The target was a DUF4393 domain-containing protein from Vibrio, possibly just one domain of it: MIPEVLSAVSSEKGLLTQIYTDLAKPGVSQVGAALGSVLGLGNTLLIPITLLNEKGRCVLQKNMESYKEQLKHETQDRIAEVPPEVGVPVLEKLTYVTNDEISELYVNLLAKASTHQSNDLAHPAFTRVIDSLSPDEAKILKALYLKNSVPFVDFIISNQDGTYRTLSMSVTNIPDIVELQNAGNIRAYLSNLESLGILNARRDIWSTDDSVYEQLDASYRPPGVTLDSGQKQNYNKGIFEITDFGKLFIIACCRKLNT

The starting nanobody, numbered sequentially along the chain, was: QVQLVESGGGLVQAGGSLRLSCAASGSILRIIAMGWYRQAPGKQRELVAVIMRRGRIRYADSVEGRSTISSDNAKNTVYLQLSSLKPEDTAVYYCNAWVTLSPESLDVDDYWGQGTQVTVSS

Predicted complex (target, then binder):
């Protein structure tokens, strides 16, 4: 039962030991403690048996090489032990995540958790945030670095009495700036990022720079709208606020160590 | 640095046509959109037409049906054809471009030409 899993993981020639030996042998002593600590979590915490096949080994080794590359300039006195609540979930994901946009986020988080200067950025919730992202959402988050907000408009038809109906909501220029594979999903992406606590849609405040809203209107106003007498096509202003949690996530996961 | 150079303005009789052009030059990673705005004396600057990198086009209501915007992406140039010109079209016409300088940022820089005068006589 459990002894067979422990035997496969704990052997001198076990998968995790081989990966450590292959990556550490070229004299990378400054990262050897970090590699040993992280891969040792796999031995201690009974990582799923799928790590024993050749595909899982190759995927994990590729991702751990990326991890090693981020730490190559760190001095040994700066290397910290990765907490299991971060290291175990990340290590498990790195056995099978092949998409570069997503694997980079896990590797960045692991690298941040591995140094004394940055391990306060490695919030344990961040692995589950990454679990909930598509590659397109990872690209969007990367582009939000150092932003406080992103302006948006709701397009409306207003009546003379001041009432209105909405034609489209939460329109941004993101799909034209970020190279999204599925740009038509932008509203679902923004909704997901809001549900994850990264973005907060605000319609009670907006940017004081009217030109950003004029540009959104110029570029994205819905065509072919029929207006009754006294109606106007217009828009309401808003912003997506990047939350404190979102800013921390972007620094921890969307940026490489020391960048 | 991005520069926008307009040409094609001038004096035209009502009912006539004009073709404006705008060439973008300089250190450009990507042009997101190019377009034309105009400002008549005593009025606010208003959109005339915009063409997006992906081909989407928008015209202001005041010129729809009598204007055509097009682009030559090889030359980073946008053209505006105005026909059935009216005295109300008299304005300074400005070329505008939205440009990104970095593939990993939402920063979009706004560039404007110096403007070209269009005068429509009755």
């Amino acid at each position: 039962m459990i002894p067979e899993v422990l035997s496969a993981v704990s052997s001198e020639k076990g998968l995790l030991t081989q990966i450590y030996t292959d990556l550490a042998k070229p004299g990378v002593s400054q990262v050897g403690a970090a590699l040993g600590s992280v891969l040792g979590l796999g031995n201690t915490l009974l990582i799923p048996i799928t790590l024993l096949n050749e595909k899982g080994r190759c995927v994990l080794q590729k991702n751990m090489e990326s991890y090693k590359e981020q730490l190559k300039h760190e001095t040994q006195d700066r290397i910290a032990e990765v907490p299991p609540e971060v290291g175990v979930p990340v290590l498990e994901k790195l056995t099978y995540v092949t998409n570069d946009e997503i694997s980079e986020l896990y590797v960045n988080l692991l690298a941040k958790a591995s140094t004394h200067q940055s391990n306060d950025l490695a919030h344990p919730a961040f692995t589950r945030v990454i679990d909930s992202l598509s590659p397109d959402e990872a690209k969007i988050l990367k582009a939000l670095y150092l932003k406080n907000s992103v302006p948006f408009v709701d397009f409306i038809i207003s009546n003379q009495d001041g009432t209105y109906r909405t034609l489209s909501m939460s329109v941004t220029n993101i799909p034209d700036i970020v190279e999204l594979q599925n740009a038509g999903n932008i509203r679902a992406y923004l909704s997901n990022l809001e549900s994850l606590g990264i973005l907060n849609a605000r319609r009670d405040i907006w940017s004081t720079d009217d030109s950003v809203y004029e540009q959104l209107d110029a570029s994205y106003r819905p065509p072919g709208v029929t207006l009754d007498s006294g109606q106007k096509q217009n828009y309401n202003k808003g912003i997506f606020e990047i939350t404190d949690f979102g800013k921390l996530f972007i620094i921890a996961c969307c940026r490489k160590l020391n960048t | 640095q991005v520069q926008l150079v307009e040409s094609g303005g001038g004096l035209v009789q009502a009912g006539g046509s004009l073709r404006l052009s705008c060439a973008a030059s300089g250190s450009i990673l990507r042009i997101i959109a190019m377009g034309w705005y105009r400002q008549a004396p005593g009025k606010q600057r208003e959109l005339v037409a915009v063409i997006m990198r992906r081909g989407r086009i928008r015209y202001a209501d005041s010129v729809e049906g009598r204007s055509t915007i097009s682009s030559d992406n090889a030359k980073n140039t946008v053209y505006l054809q105005l026909s059935s010109l009216k005295p109300e079209d008299t304005a300074v016409y400005y070329c505008n471009a939205w440009v990104t300088l970095s593939p990993e940022s939402l920063d979009v820089d706004d560039y404007w030409g110096q403007g070209t005068q269009v005068t429509v006589s009755s």

Nothing here was measured; every structure and every effect on binding is a computed prediction.

As a variant of the starting design, R56W was predicted to be a far weaker binder. The binder's Arg56, in CDR2, had packed against the target's Tyr220 and hydrogen-bonded to the backbone of Arg221. With tryptophan there, the complex could not be modelled reliably. A rigid indole probably could not match arginine's ability to lie along a ring while reaching a backbone carbonyl.

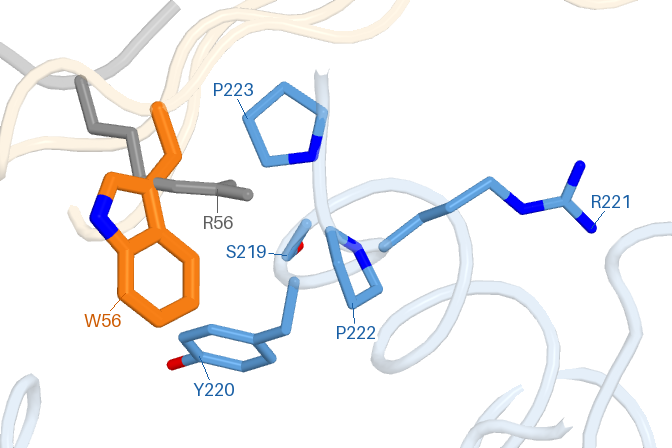
R56W is shown near the target's Tyr220 and Arg221, with the old side chain gray, the new one orange and target residues blue. These views use one predicted model apiece and draw its polar contacts as dashes; the text counts only contacts that most of the models share.

If tested, V108L would be expected to come out ahead of the starting design. In CDR3, Val108 had touched only the target's Ile177, while the longer leucine also reached Asn173, which suggested that it filled spare room. Elsewhere, the binder's Trp98 gained contacts with Ser211 and Val212, and its Leu106 with Lys147, although its Asp110 lost a hydrogen bond to Gln215. This mutant became the best design so far.

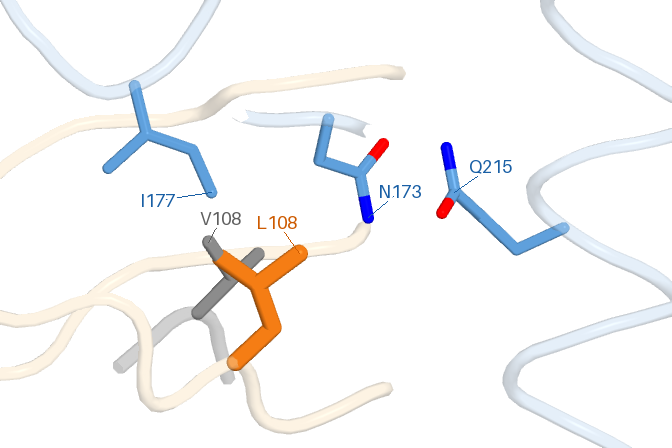
V108L is shown with the target's Asn173, Ile177 and Gln215.

The L29Y/E104G mutant probably bound more strongly than the best design so far, going by the prediction. Neither leucine nor tyrosine at CDR1 position 29 made lasting contact, and both glutamate and glycine at CDR3 position 104 only grazed the target's Lys142 and Ala143. Glycine may have eased the loop's shape, but the contacts did not explain the gain or assign it to either mutation. Both were carried forward.

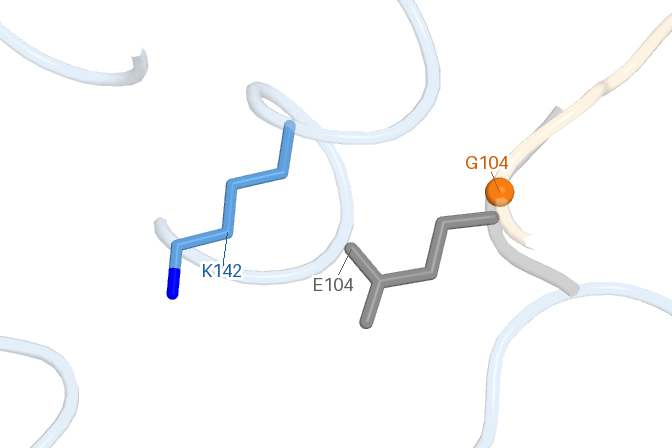
E104G is shown beside the target's Lys142.

When V50I and R58N were assessed together, predicted binding was stronger than for the best design so far. Both sat in CDR2. Val50 had only brushed the target's Ala218 and Ser219, whereas isoleucine packed against Ala218. Arg58 had hydrogen-bonded to the backbone of Asp217 and Ala218 and leaned on Ala218 and Arg221, bringing two positive charges close together. Neutral Asn58 instead bonded to the backbone of Ala218, Ser219 and Arg221. Tighter packing and relief of repulsion were both plausible explanations, and both mutations were kept.

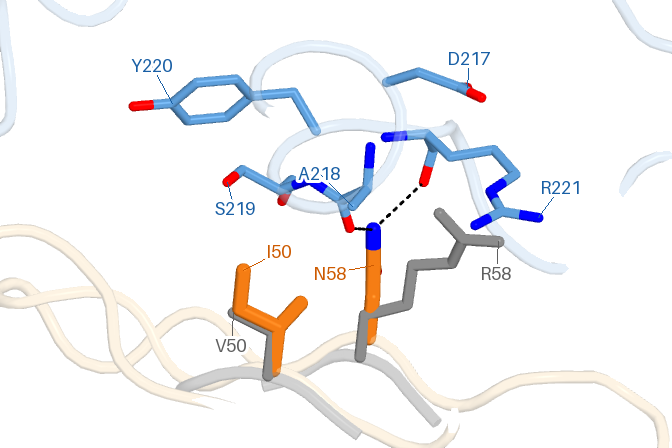
R58N and V50I are shown with the target's Asp217 through Arg221.

Between the best design so far and its M52L mutant, neither was the clearly better predicted binder. Met52, in CDR2, had rested against the target's Asp176, Ser219 and Tyr220, and leucine retained the last two. A similarly sized hydrophobic side chain apparently did the same job. Methionine stayed.

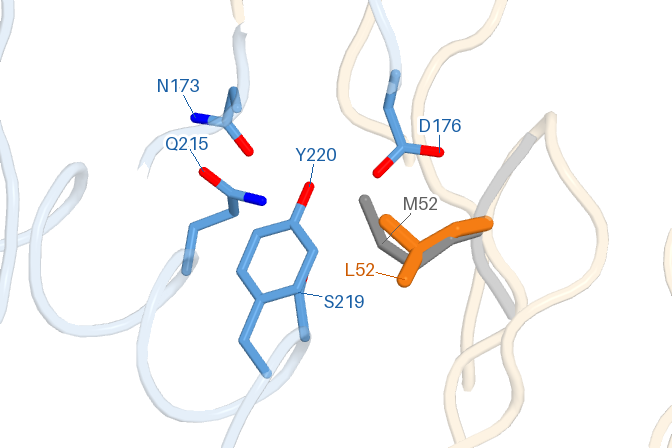
M52L is shown with the target's Asp176, Ser219 and Tyr220.

Pairing A33T with M52L gave about the same computed binding as the best design so far. Ala33, in CDR1, had skimmed the target's Ser219, and threonine added only a glancing contact with Gln215. This time Leu52 kept all of methionine's partners, while the binder's Arg54 lost its backbone hydrogen bond to Asp176 and its Leu108 lost touch with Asn173. Threonine seemed tolerated without adding anything, and neither mutation was adopted.

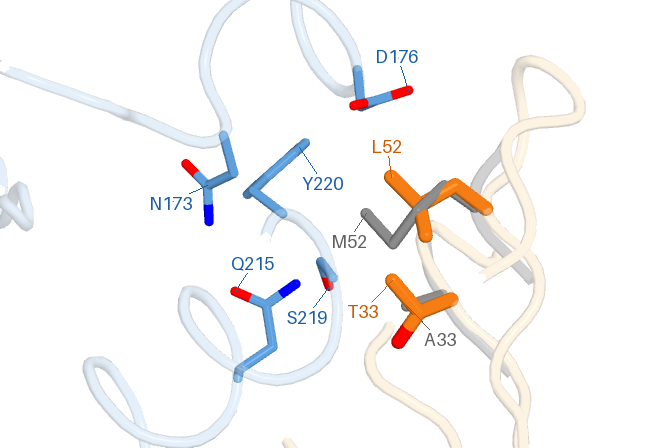
M52L and A33T are shown near the target's Asp176, Gln215, Ser219 and Tyr220.

As a variant of the best design so far, G104N/S105P was predicted to be a weaker binder. In CDR3, Gly104 had lightly touched the target's Ala143, and asparagine added only faint contacts with Tyr145 and Lys147. Proline packed on Ala143 and Ile177, where Ser105 had merely brushed Ile177, and the binder's Leu106 gained a backbone hydrogen bond to Lys147. However, its Ile32, Arg53 and Arg54 all lost interactions with Asp176. A stiffer loop may have gained local contact at the expense of the neighboring patch. The pair was dropped.

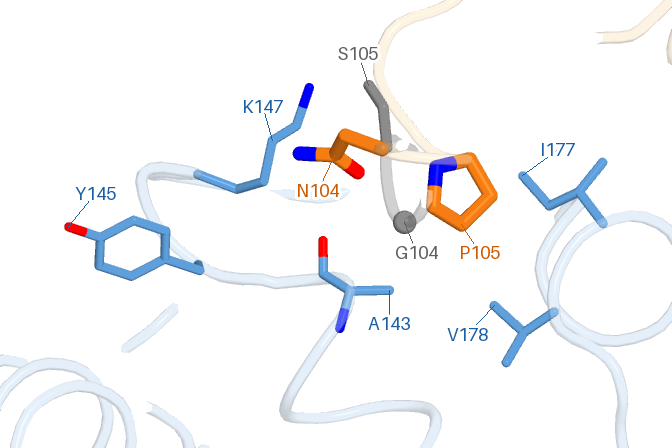
S105P and G104N are shown with the target's Ala143, Tyr145, Lys147 and Ile177.

In a test, M52N/N58F would be expected to fall behind the best design so far. Asn52 traded methionine's packing on the target's Asp176, Ser219 and Tyr220 for a hydrogen bond to the Ser219 backbone. Phe58 packed on Ala218 but could not replace asparagine's backbone bonds. The binder's Arg53 also lost its hold on Asp176 and Glu179, and framework Leu47 left Ala218, despite new polar contacts from Arg30, Arg54 and Leu106. The pair seemed to put polar and hydrophobic groups each where the other fitted better, and it was discarded.

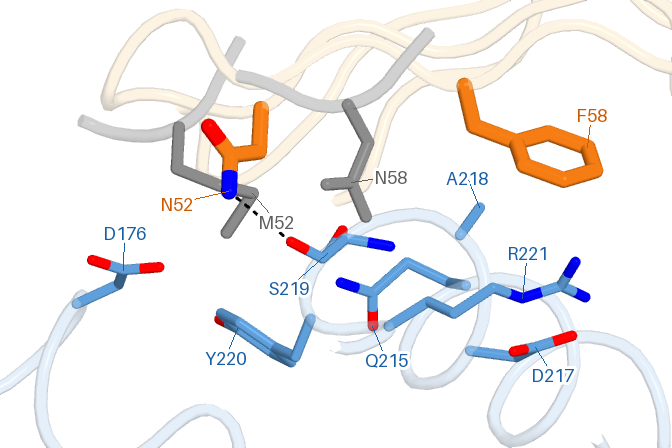
M52N and N58F are shown with the target's Asp176 and Asp217 through Arg221.

The R53L/R56T mutant probably bound much less strongly, according to the modelling. In CDR2, Arg53 had formed a salt bridge with the target's Glu179 and a hydrogen bond to the Asp176 backbone. Arg56 had by then been bonding to the backbone of Ser219, Tyr220 and Arg221 while lying against Tyr220. Neither replacement offered that charge or reach, and no dependable binding arrangement emerged. Given R56W, losing Arg56 might have been enough by itself. Both arginines were retained.

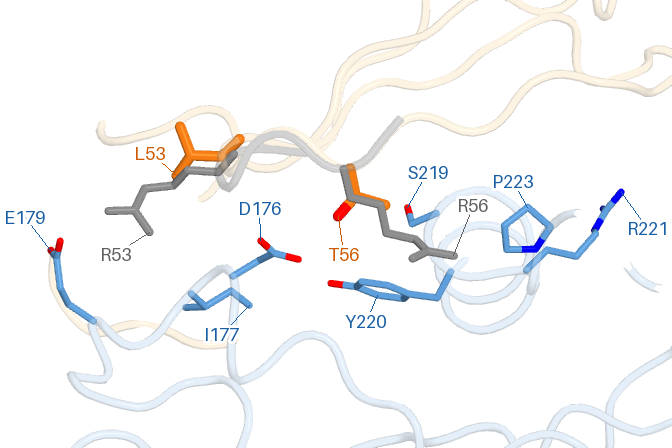
R56T and R53L are shown near the target's Asp176, Glu179 and Ser219 through Arg221.

When S102E was assessed, its predicted binding was about as strong as that of the best design so far. Neither serine nor glutamate at this CDR3 position held any contact with the target, so the added charge presumably had nothing to attract or repel. Serine stayed.

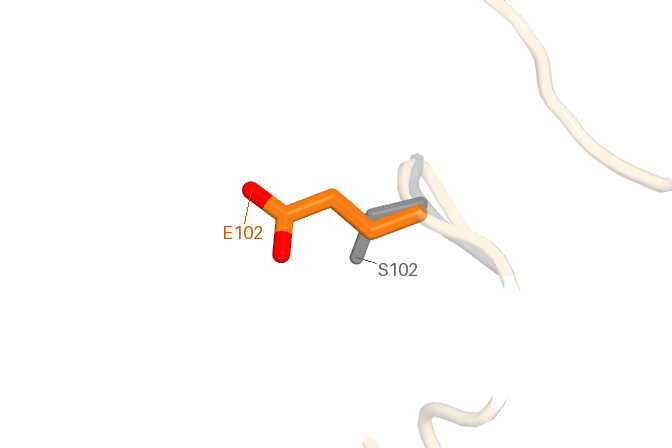
S102E is shown with no target residue close enough to be drawn.

Of the A33L/L106T mutant and the best design so far, the better predicted binder was the existing design, by a wide margin. Leu106, in CDR3, had nestled among the target's Ala143, Leu144, Lys147, Ile174 and Ile177. Threonine hydrogen-bonded to the Ala143 backbone but packed only on Ala143 and Ile177. Leu33 pressed against Gln215, where alanine had just skimmed Ser219. The binder's Ile50 and Arg54 gained contacts, but Arg30, Arg54 and Arg56 each lost a hydrogen bond. Underfilling a largely hydrophobic pocket was a likely cause, though bulk at position 33 could have contributed. Neither mutation was kept.

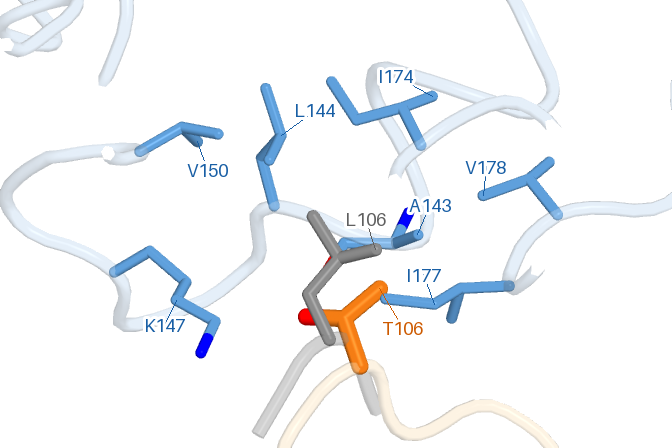
L106T is shown among the target's Ala143, Leu144, Lys147, Ile174 and Ile177.

Combining I32T with G104H gave far weaker computed binding than the best design so far. In CDR1, Thr32 still packed on the target's Asp176 and Ile177, as isoleucine had, and His104 only grazed Lys142 and Ala143, much like glycine. The binder's Met52 lost Tyr220 and its Leu108 lost Asn173. These modest changes did not readily explain so large a drop, though less hydrophobic surface at 32 or less loop freedom at 104 may have mattered. The pair was set aside.

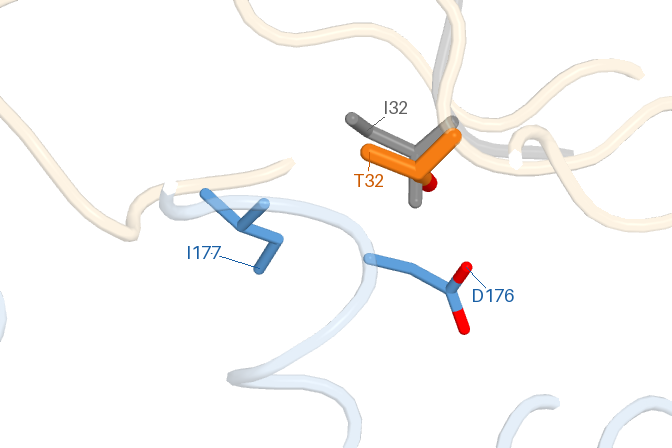
I32T is shown with the target's Asp176 and Ile177.

As a variant of the best design so far, D110K was predicted to be about equally effective. Asp110, in CDR3, no longer had a steady partner, and lysine only just reached the target's Ser211. Reversing a charge at the edge of the interface apparently mattered little, and aspartate stayed.

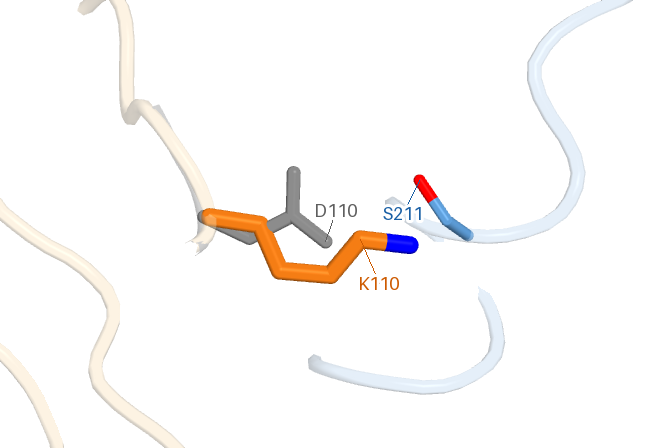
D110K is shown beside the target's Ser211.

If tested, R30T/W98Y would be expected to land far behind the best design so far. Arg30, in CDR1, had formed a salt bridge with the target's Glu179 and a hydrogen bond to the Ile177 backbone, while threonine made no lasting contact. Trp98, in CDR3, had covered Ser211, Val212 and Gln215, but the smaller tyrosine kept only Gln215. The binder's Arg54, Leu106 and Leu108 also lost contacts. Either the missing charge or the smaller ring could have been responsible, and both mutations were rejected.

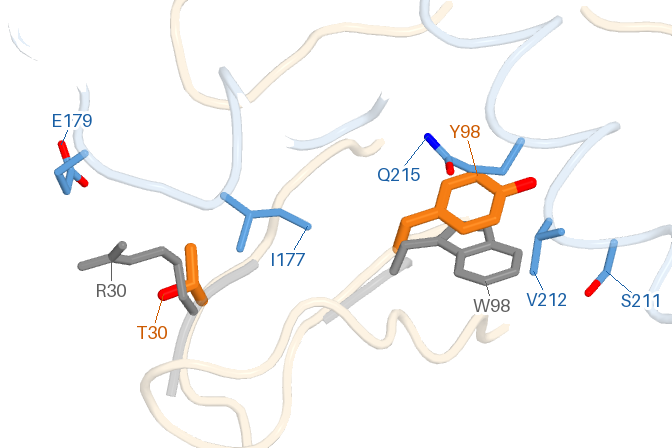
W98Y and R30T are shown with the target's Ile177, Glu179, Ser211, Val212 and Gln215.

The best design overall carried L29Y, V50I, R58N, E104G and V108L. It had a confidently modelled interface and was predicted to bind far better than the start. Its sequence was: QVQLVESGGGLVQAGGSLRLSCAASGSIYRIIAMGWYRQAPGKQRELVAIIMRRGRINYADSVEGRSTISSDNAKNTVYLQLSSLKPEDTAVYYCNAWVTLSPGSLDLDDYWGQGTQVTVSS

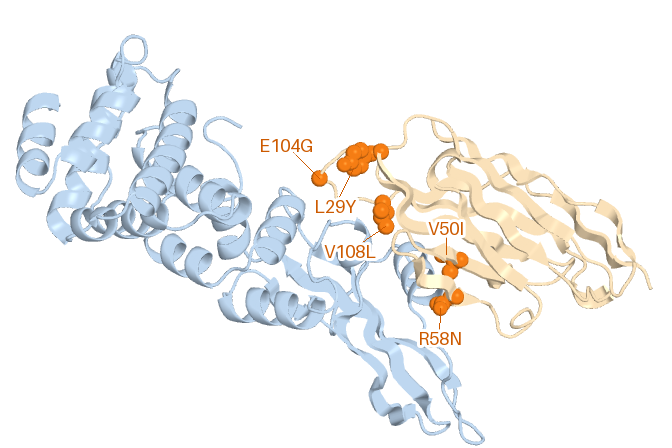
The final complex is shown with the target pale blue, the binder pale orange and side chains that differ from the start as orange spheres.

Along the target's Ala218 to Arg221, the predictions favored side chains that could hydrogen-bond to backbone: arginine at binder position 56 and neutral asparagine at 58, supported by packing from Leu47, Ile50 and methionine or leucine at 52. Around the acidic Asp176 and Glu179, they favored keeping Arg30, Arg53 and Arg54, with Ile32 against Ile177. In CDR3, they favored leucine at 106 in the pocket lined by Leu144, Ile174 and Ile177, leucine at 108, and the broad ring of Trp98 over Ser211, Val212 and Gln215. Asp107 paired with the target's Lys147, although it was never varied.

The predictions argued against replacing Arg56, removing the arginines facing Glu179, shrinking the hydrophobic anchors, enlarging position 33 much, or giving up Gly104, while charge changes at 102 and 110 offered nothing. Only V108L and R56W shifted predicted binding as single mutations, so the other preferences were inferences from paired changes and modelled contacts.